# Changing a minibinder against a DUF4864 protein

The starting design is a 63-residue minibinder with two helices, a strand and a phenylalanine-rich tail. Modelling finds no convincing way for it to sit on its target, a DUF4864 domain-containing protein from Pseudomonadota. Every structure and every shift in binding described here comes from computation, not experiment.

Target sequence: MLKKLIRTLGLILVLSPMTAVSADSPASADAELMQGVISRQLDAFARGDASTAYAQASPVIQAKFENEDIFMAMVRQGYGVLIQPQRVEFLGPKETSNGPVFGVQVYAQDGSSWIAAYQMVRDQAENWRINGCQLMRVAGQAI

Starting binder: DSEDSASVEELLDLLIKLIPAANDGNGNDDEIRELLEELRRKAPSEGAEVKFFFFFFNFSDDQ

Each mutant is built on the current lead, the best design so far, which at first is the starting design. Changes are always in the binder.

## 1. Lys51 to Thr

Lys51 lies in the strand, with no assignable target partner. With threonine in its place, the target is predicted to be engaged about as well as before. The binder still lacks a reliable placement, and the change is dropped.

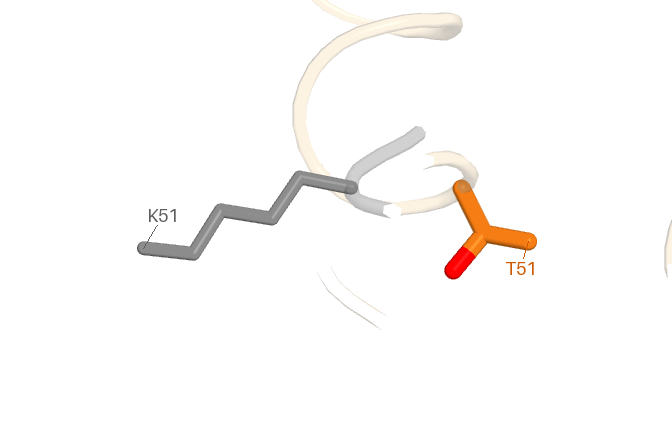
Lys51 to Thr, with the old binder laid onto the new pose, the old side chain gray and the new orange; target residues, blue in close-ups, are too distant to appear. Only one of the repeated predictions is pictured each time, with dashes for its possible hydrogen bonds; only those that persist from model to model count as bonds in the text.

## 2. Leu15 to Phe and Phe52 to Leu

Neither Leu15, in the first helix, nor Phe52, in the strand, has defined contacts. The double mutant is no different from the current lead in predicted binding. Exchanging these hydrophobic side chains leaves the pose unresolved, and neither change is kept.

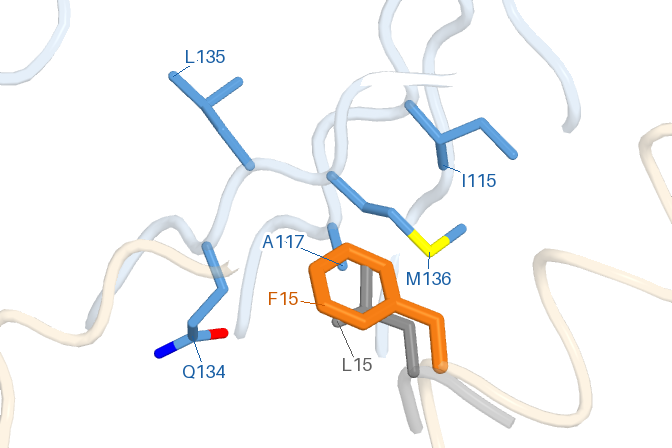
Leu15 to Phe, with target Ile115, Ala117, Gln134, Leu135 and Met136.

## 3. Ile16 to Val

Ile16, in the first helix, likewise has no known partner. The change is predicted to be affinity-neutral. One methyl group shorter, the binder remains unplaced, so the starting design stays.

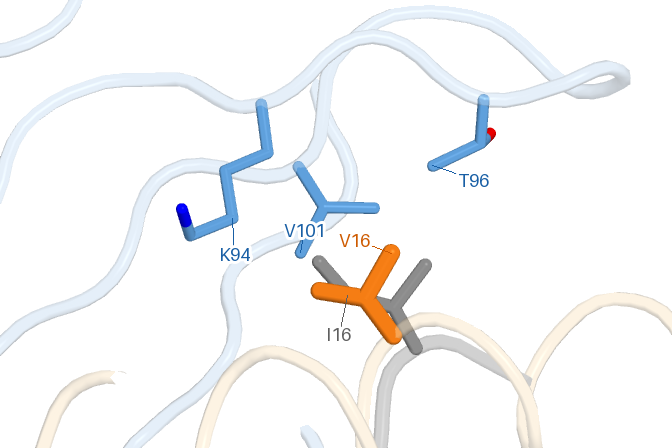
Ile16 to Val, with target Lys94, Thr96 and Val101.

## 4. Asn23 to Gln, Phe53 to Tyr and Phe57 to Leu

These residues lie in the first helix, strand and tail respectively, all without trustworthy contacts. The prediction shows essentially no change from the current lead. There is still no dependable interface to interpret, and all three changes are dropped.

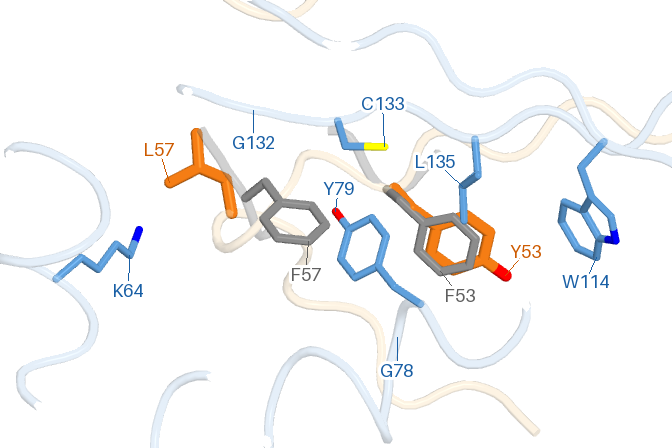
Phe53 to Tyr and Phe57 to Leu, with target residues including Tyr79, Trp114 and Leu135.

## 5. Val8 to Ile, Pro20 to Asp and Lys51 to Thr

Val8 and Pro20 belong to the first helix and, like Lys51, have no established partners. Introduced into the current lead, the changes produce a predicted gain in binding, and all three carry forward.

A credible pose emerges. Ile8 rests on target Gln105, Ile115 and Val138, while Asp20 hydrogen-bonds to the target loop of Thr96, Ser97 and Asn98. Thr51 only grazes target residues 135 to 137. Removing proline may regularize the helix while aspartate supplies hydrogen-bond acceptors. Thr51 alone made no difference, but the individual contributions here cannot be separated.

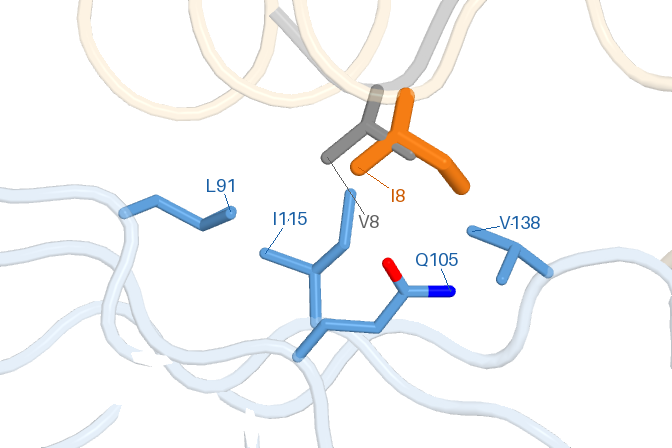
Val8 to Ile, with target Leu91, Gln105, Ile115 and Val138.

## 6. Asn58 to Gly and Phe59 to Gly

Neither tail residue touches the target consistently. The two glycines have no appreciable effect on predicted binding and are not retained. Gly58 brushes target Lys64, and binder Leu12 meets target Lys94. The removed side chains probably contribute little in this pose.

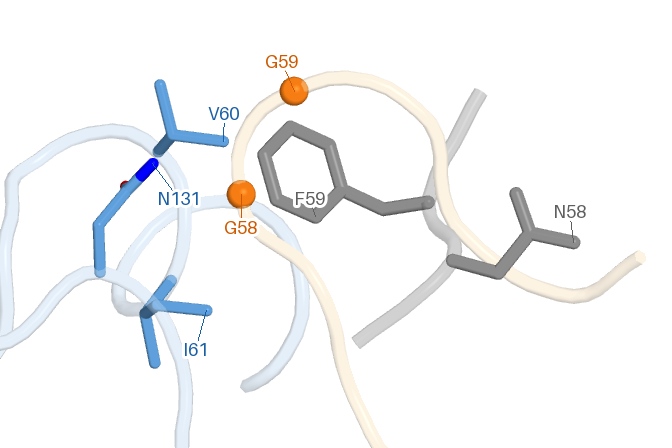
Asn58 to Gly and Phe59 to Gly, with the old binder laid onto the new pose beside target Val60, Ile61 and Asn131.

## 7. Glu9 to Pro, Leu15 to Phe and Phe54 to Arg

In the first helix, Glu9 grazes target Lys94 and Leu15 lies against target Ala117 and Met136. Phe54, just beyond the strand, rests on target Gln134. With all three replaced, modelled engagement is about equal to that of the current lead, which stays.

Phe15 additionally reaches target Ile115, Gln134 and Leu135. However, Pro9 holds no contact, Arg54 only skims target Lys64, and binder Pro44 leaves target Ala139. Gains and losses may cancel.

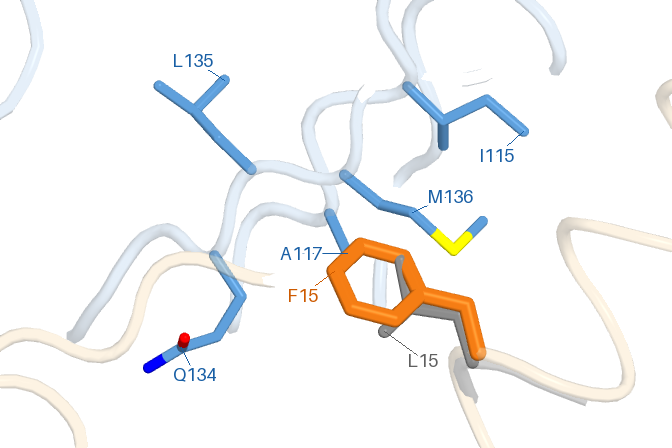
Leu15 to Phe, with target Ile115, Ala117 and Gln134 through Met136.

## 8. Leu18 to Val, Asn26 to Glu and Asn58 to Gly

Leu18 is in the first helix and both asparagines are in loops; none makes lasting contact with the target. This mutant is predicted to be a stronger binder and becomes the current lead. The new residues make no lasting contact either, so the contacts do not explain the gain.

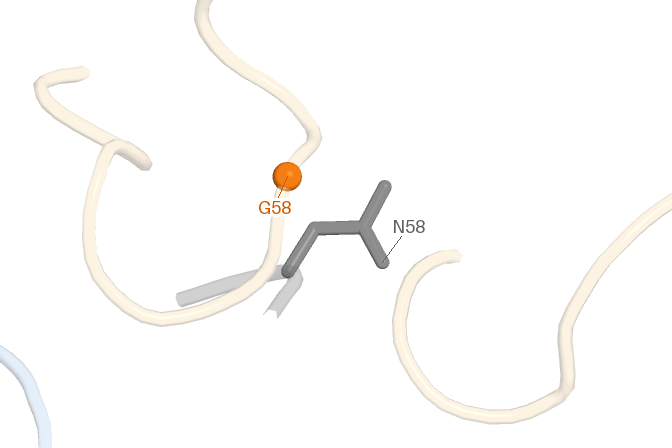
Asn58 to Gly, with no target residue near enough to draw.

## 9. Ile19 to Leu

Ile19, in the first helix, sits against target Gln119 and Gln134. The change is predicted to reduce affinity and is discarded.

Leu19 keeps only target Gln134, and the binder shifts. Its residues 8, 12 and 16 gain packing, but hydrogen bonds disappear between binder Asn23 and target Gln119, and from binder Asp24 and the Asp20 backbone to target Asn98. Isoleucine branches closer to the backbone than leucine, a shape that may seat the helix where those bonds can form.

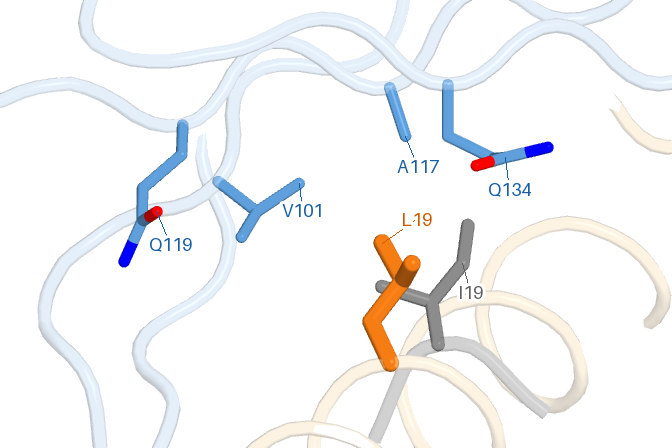
Ile19 to Leu, with target Val101, Ala117, Gln119 and Gln134.

## 10. Phe52 to Met and Phe53 to Leu

In the strand, Phe52 lightly touches target Gln134 and Leu135, while Phe53 lies on target Gly78 and Tyr79. Computed binding is level with the current lead, which stands. Met52 grazes target Leu135, and Leu53 grazes target Leu135 and Met136. Neither aromatic ring seems essential in this design.

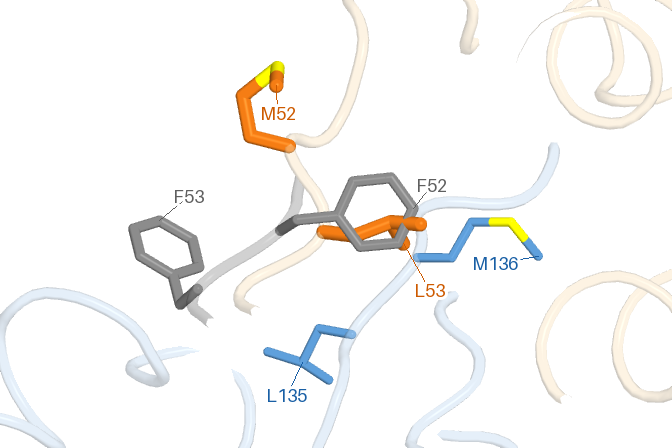
Phe52 to Met and Phe53 to Leu, with the old binder laid onto the new pose beside target Leu135 and Met136.

## 11. Phe56 to Gly

Phe56, in the tail, has no regular target partner. Removing its side chain produces no net change in predicted binding, and phenylalanine stays. Gly56 just reaches target Lys64; there is apparently little interaction to lose in this pose.

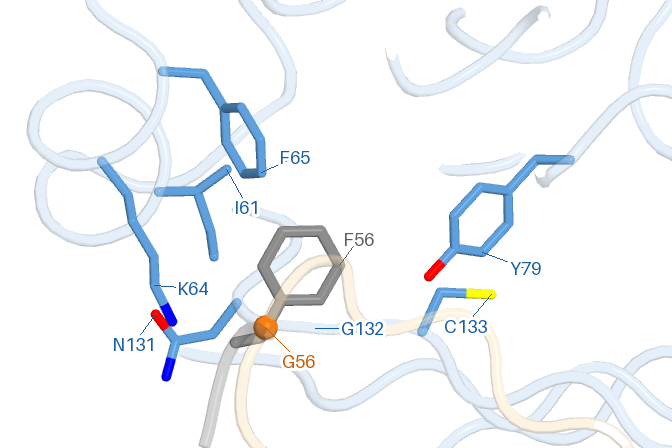
Phe56 to Gly, with target residues including Lys64, Phe65 and Tyr79.

## 12. Leu15 to Tyr, Leu39 to Val and Phe52 to Leu

Leu15 contacts target Ala117 and Met136, and Leu39 reaches the same methionine from the second helix. Phe52 skims target Gln134 and Leu135. Together, the changes severely impair predicted binding and are rejected.

Tyr15 covers target Ala117 and Gln134 through Met136, hydrogen-bonding to the Leu135 backbone. Val39 still meets target Met136, and Leu52 brushes target Leu135. The first helix gains packing on target Lys94 and Thr96, but Ile19 loses target Gln119 and the Asp20 backbone loses its bond to target Asn98. Accommodating the hydroxyl may displace the helix, although the other changes could also be responsible.

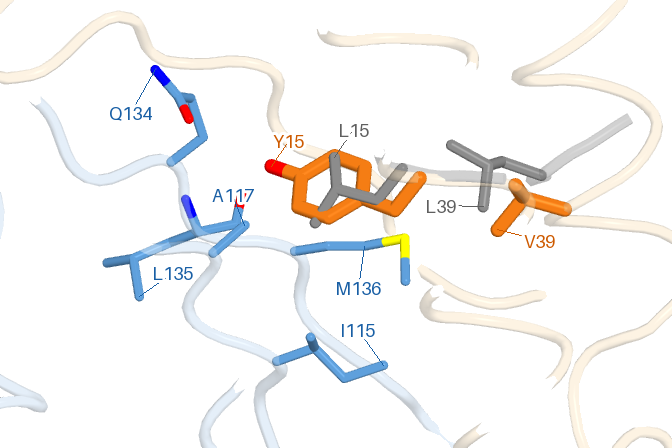
Leu15 to Tyr and Leu39 to Val, with target residues including Ala117, Leu135 and Met136.

## 13. Ile16 to Val and Pro44 to Arg

Ile16 lies against target Lys94 and Val101; Pro44, in the second helix, against target Val138 and Ala139. With both changes in place, the target is predicted to be engaged better, and this becomes the current lead.

Val16 keeps both partners, while Arg44 has no persistent one. The pose shifts, bringing binder Leu12 onto target Lys94 and binder Ile19 onto target Val101. The smaller valine may let the first helix settle, or losing proline may relax the second. Valine alone was neutral in the unplaced starting design, so the credit remains uncertain.

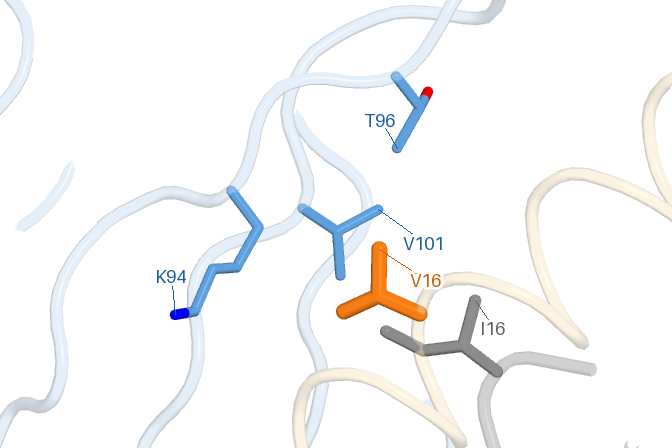
Ile16 to Val, beside target Lys94, Thr96 and Val101.

## 14. Ile8 to Leu, Asp20 to Val and Phe59 to Ser

Ile8 touches target Gln105 and Ile115. Asp20 rests on target Thr96 and hydrogen-bonds to target Ser97 and Asn98, while Phe59 has no stable partner. The mutant is about the same as the current lead in predicted binding and is set aside.

Leu8 keeps the same neighbours, but Val20 retains only target Thr96. Binder Asn23 and Asp24 lose target Asn98, and binder Ile19 loses target Val101. The bonds to this loop therefore look dispensable, unless another change compensates, and their loss may not by itself explain mutant 9.

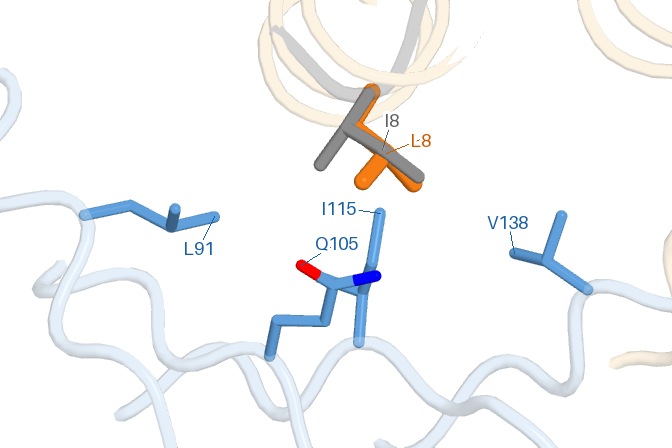
Ile8 to Leu, with target Leu91, Gln105, Ile115 and Val138.

## 15. Leu15 to Phe

Leu15 still sits on target Ala117 and Met136. The change is predicted to enhance affinity and joins the current lead.

Phe15 keeps both contacts and adds target Gln134 and Leu135. Alanine's small side chain probably leaves room for a broad, nonpolar ring to cover more of the target's strands. In mutants 2 and 7, the different backgrounds or accompanying changes may have hidden this benefit.

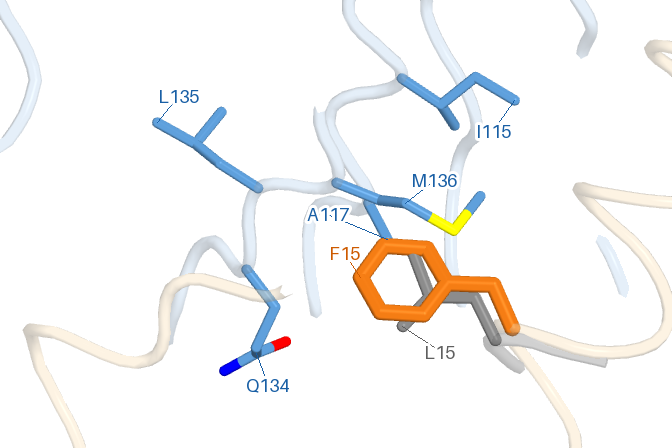
Leu15 to Phe, beside target Ile115, Ala117, Gln134, Leu135 and Met136.

## 16. Phe15 to Ser, Gly47 to Ser and Thr51 to Tyr

Phe15 covers the patch just described. Gly47, in the loop before the strand, and Thr51 form backbone-to-backbone hydrogen bonds with target Gln141 and Arg137 respectively. The prediction is a large regression from the current lead, which is retained.

Ser15 scarcely reaches the patch, Ser47 disengages, and Tyr51 lies on target Trp114 instead. Binder Ile8 and Leu11 gain packing, but Glu49 loses its backbone bond to target Ala139, and Val50 and Phe52 leave target Val138 and Met136. Losing both the ring and the strand pairing plausibly explains the drop, though no single change can be blamed.

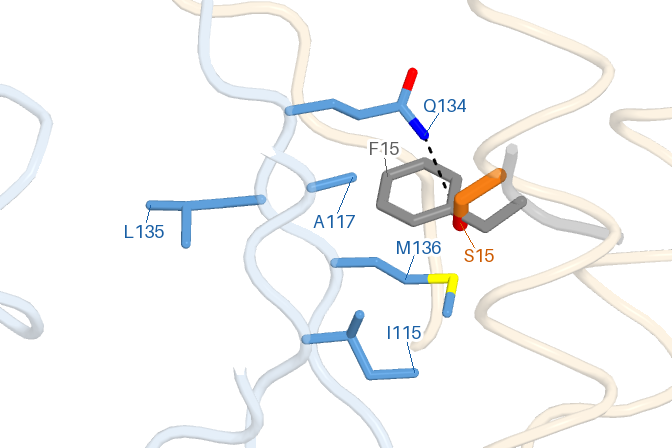
Phe15 to Ser, with target Ile115, Ala117 and Gln134 through Met136.

## 17. Phe52 to Leu

Phe52 now leans on target Met136. Introducing leucine produces no net change in expected binding, so phenylalanine stays. Leu52 meets the same methionine, while binder Phe15 gains target Ile115 and binder Leu11 loses target Val138. A smaller hydrophobic side chain seems sufficient, which points toward Tyr15 or Val39 as the problem in mutant 12.

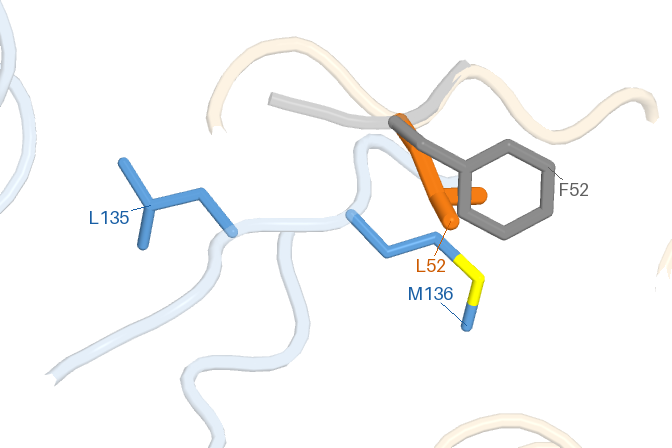
Phe52 to Leu, with target Leu135 and Met136.

## 18. Glu9 to Asp and Asp24 to Asn

At opposite ends of the first helix, Glu9 forms a salt bridge with target Lys94 and Asp24 hydrogen-bonds to target Asn98. The pair has no appreciable effect on predicted binding and is not kept.

Asp9 preserves the salt bridge and Asn24 bonds to target Ser97 and Asn98, although binder Ile19 loses target Val101 and the Asp20 backbone loses target Asn98. These similar side chains probably do much the same jobs.

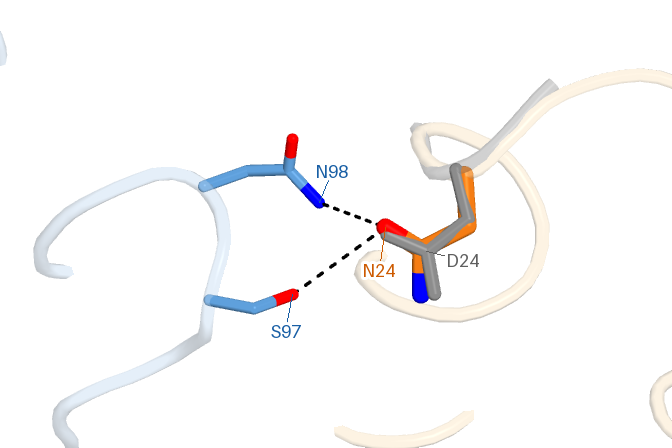
Asp24 to Asn, with target Ser97 and Asn98.

## 19. Glu46 to Met, Phe52 to Ile and Phe59 to Gly

Glu46, ending the second helix, has no consistent partner. Phe52 contacts target Met136, and Phe59 now contacts target Gln134. With these changes, the target is predicted to be engaged about as well as by the current lead, which stays.

Met46 grazes target Gln141, Ile52 keeps target Met136, and Gly59 loses contact. Target Ile115 meets binder Phe15 instead of Ile8. Position 52 again seems tolerant of hydrophobic shapes.

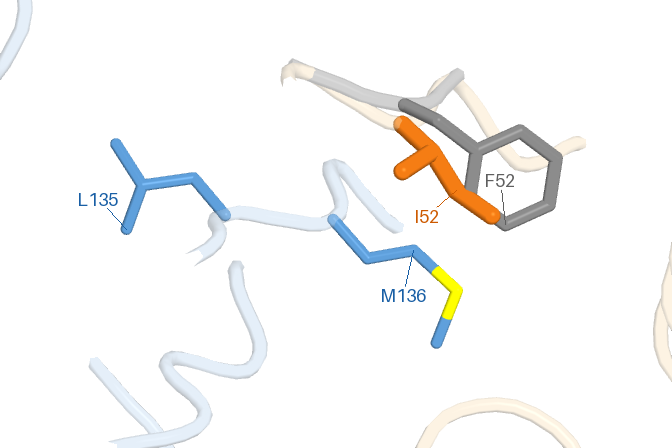
Phe52 to Ile, with target Leu135 and Met136.

## What this target wants from a binder

The best design is mutant 15, which has a confidently modelled interface and is predicted to bind far better than the start. It carries Val8 to Ile, Leu15 to Phe, Ile16 to Val, Leu18 to Val, Pro20 to Asp, Asn26 to Glu, Pro44 to Arg, Lys51 to Thr and Asn58 to Gly.

Final binder: DSEDSASIEELLDLFVKVIDAANDGEGNDDEIRELLEELRRKARSEGAEVTFFFFFFGFSDDQ

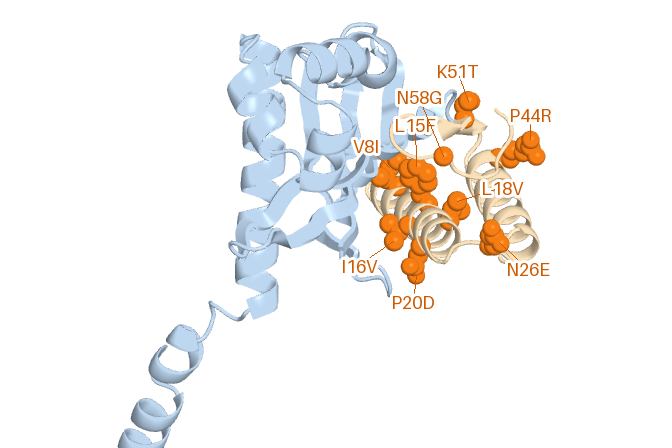
The final complex, with the target pale blue, the binder pale orange and side chains that differ from the start as orange spheres.

The predictions favor a helix that lays a hydrophobic face, binder positions 8, 11, 12, 15, 16 and 19, across the target's strands. The clearest preferences come from single changes: phenylalanine over leucine at 15, against target Ala117 and Met136, and isoleucine over leucine at 19, against target Gln119 and Gln134. Ile8 and Val16 appear in predicted gains only alongside other changes. Polar residues border this face, with acidic Glu9 and Asp13 pairing with target Lys94, and Asp20, Asn23 and Asp24 meeting the target's Asn98 loop. Positions 20 and 24 tolerate some substitution.

The favored design also pairs its backbone at 47, 49, 51 and 53 with target Gln141, Ala139, Arg137 and Leu135. Hydrophobic binder residues 39, 50 and 52 gather around target Met136, and phenylalanine, leucine or isoleucine serves at 52. Binder Phe55 to Phe57 cover a patch including target Phe65, Tyr79 and Gly132, though their value in this final pose is untested.

The predictions argue against leucine at 19 and against combinations that put serine or tyrosine at 15 or undo the strand pairing. They favor nonpolar coverage of the target's Ala117 patch with both helix and strand kept in place.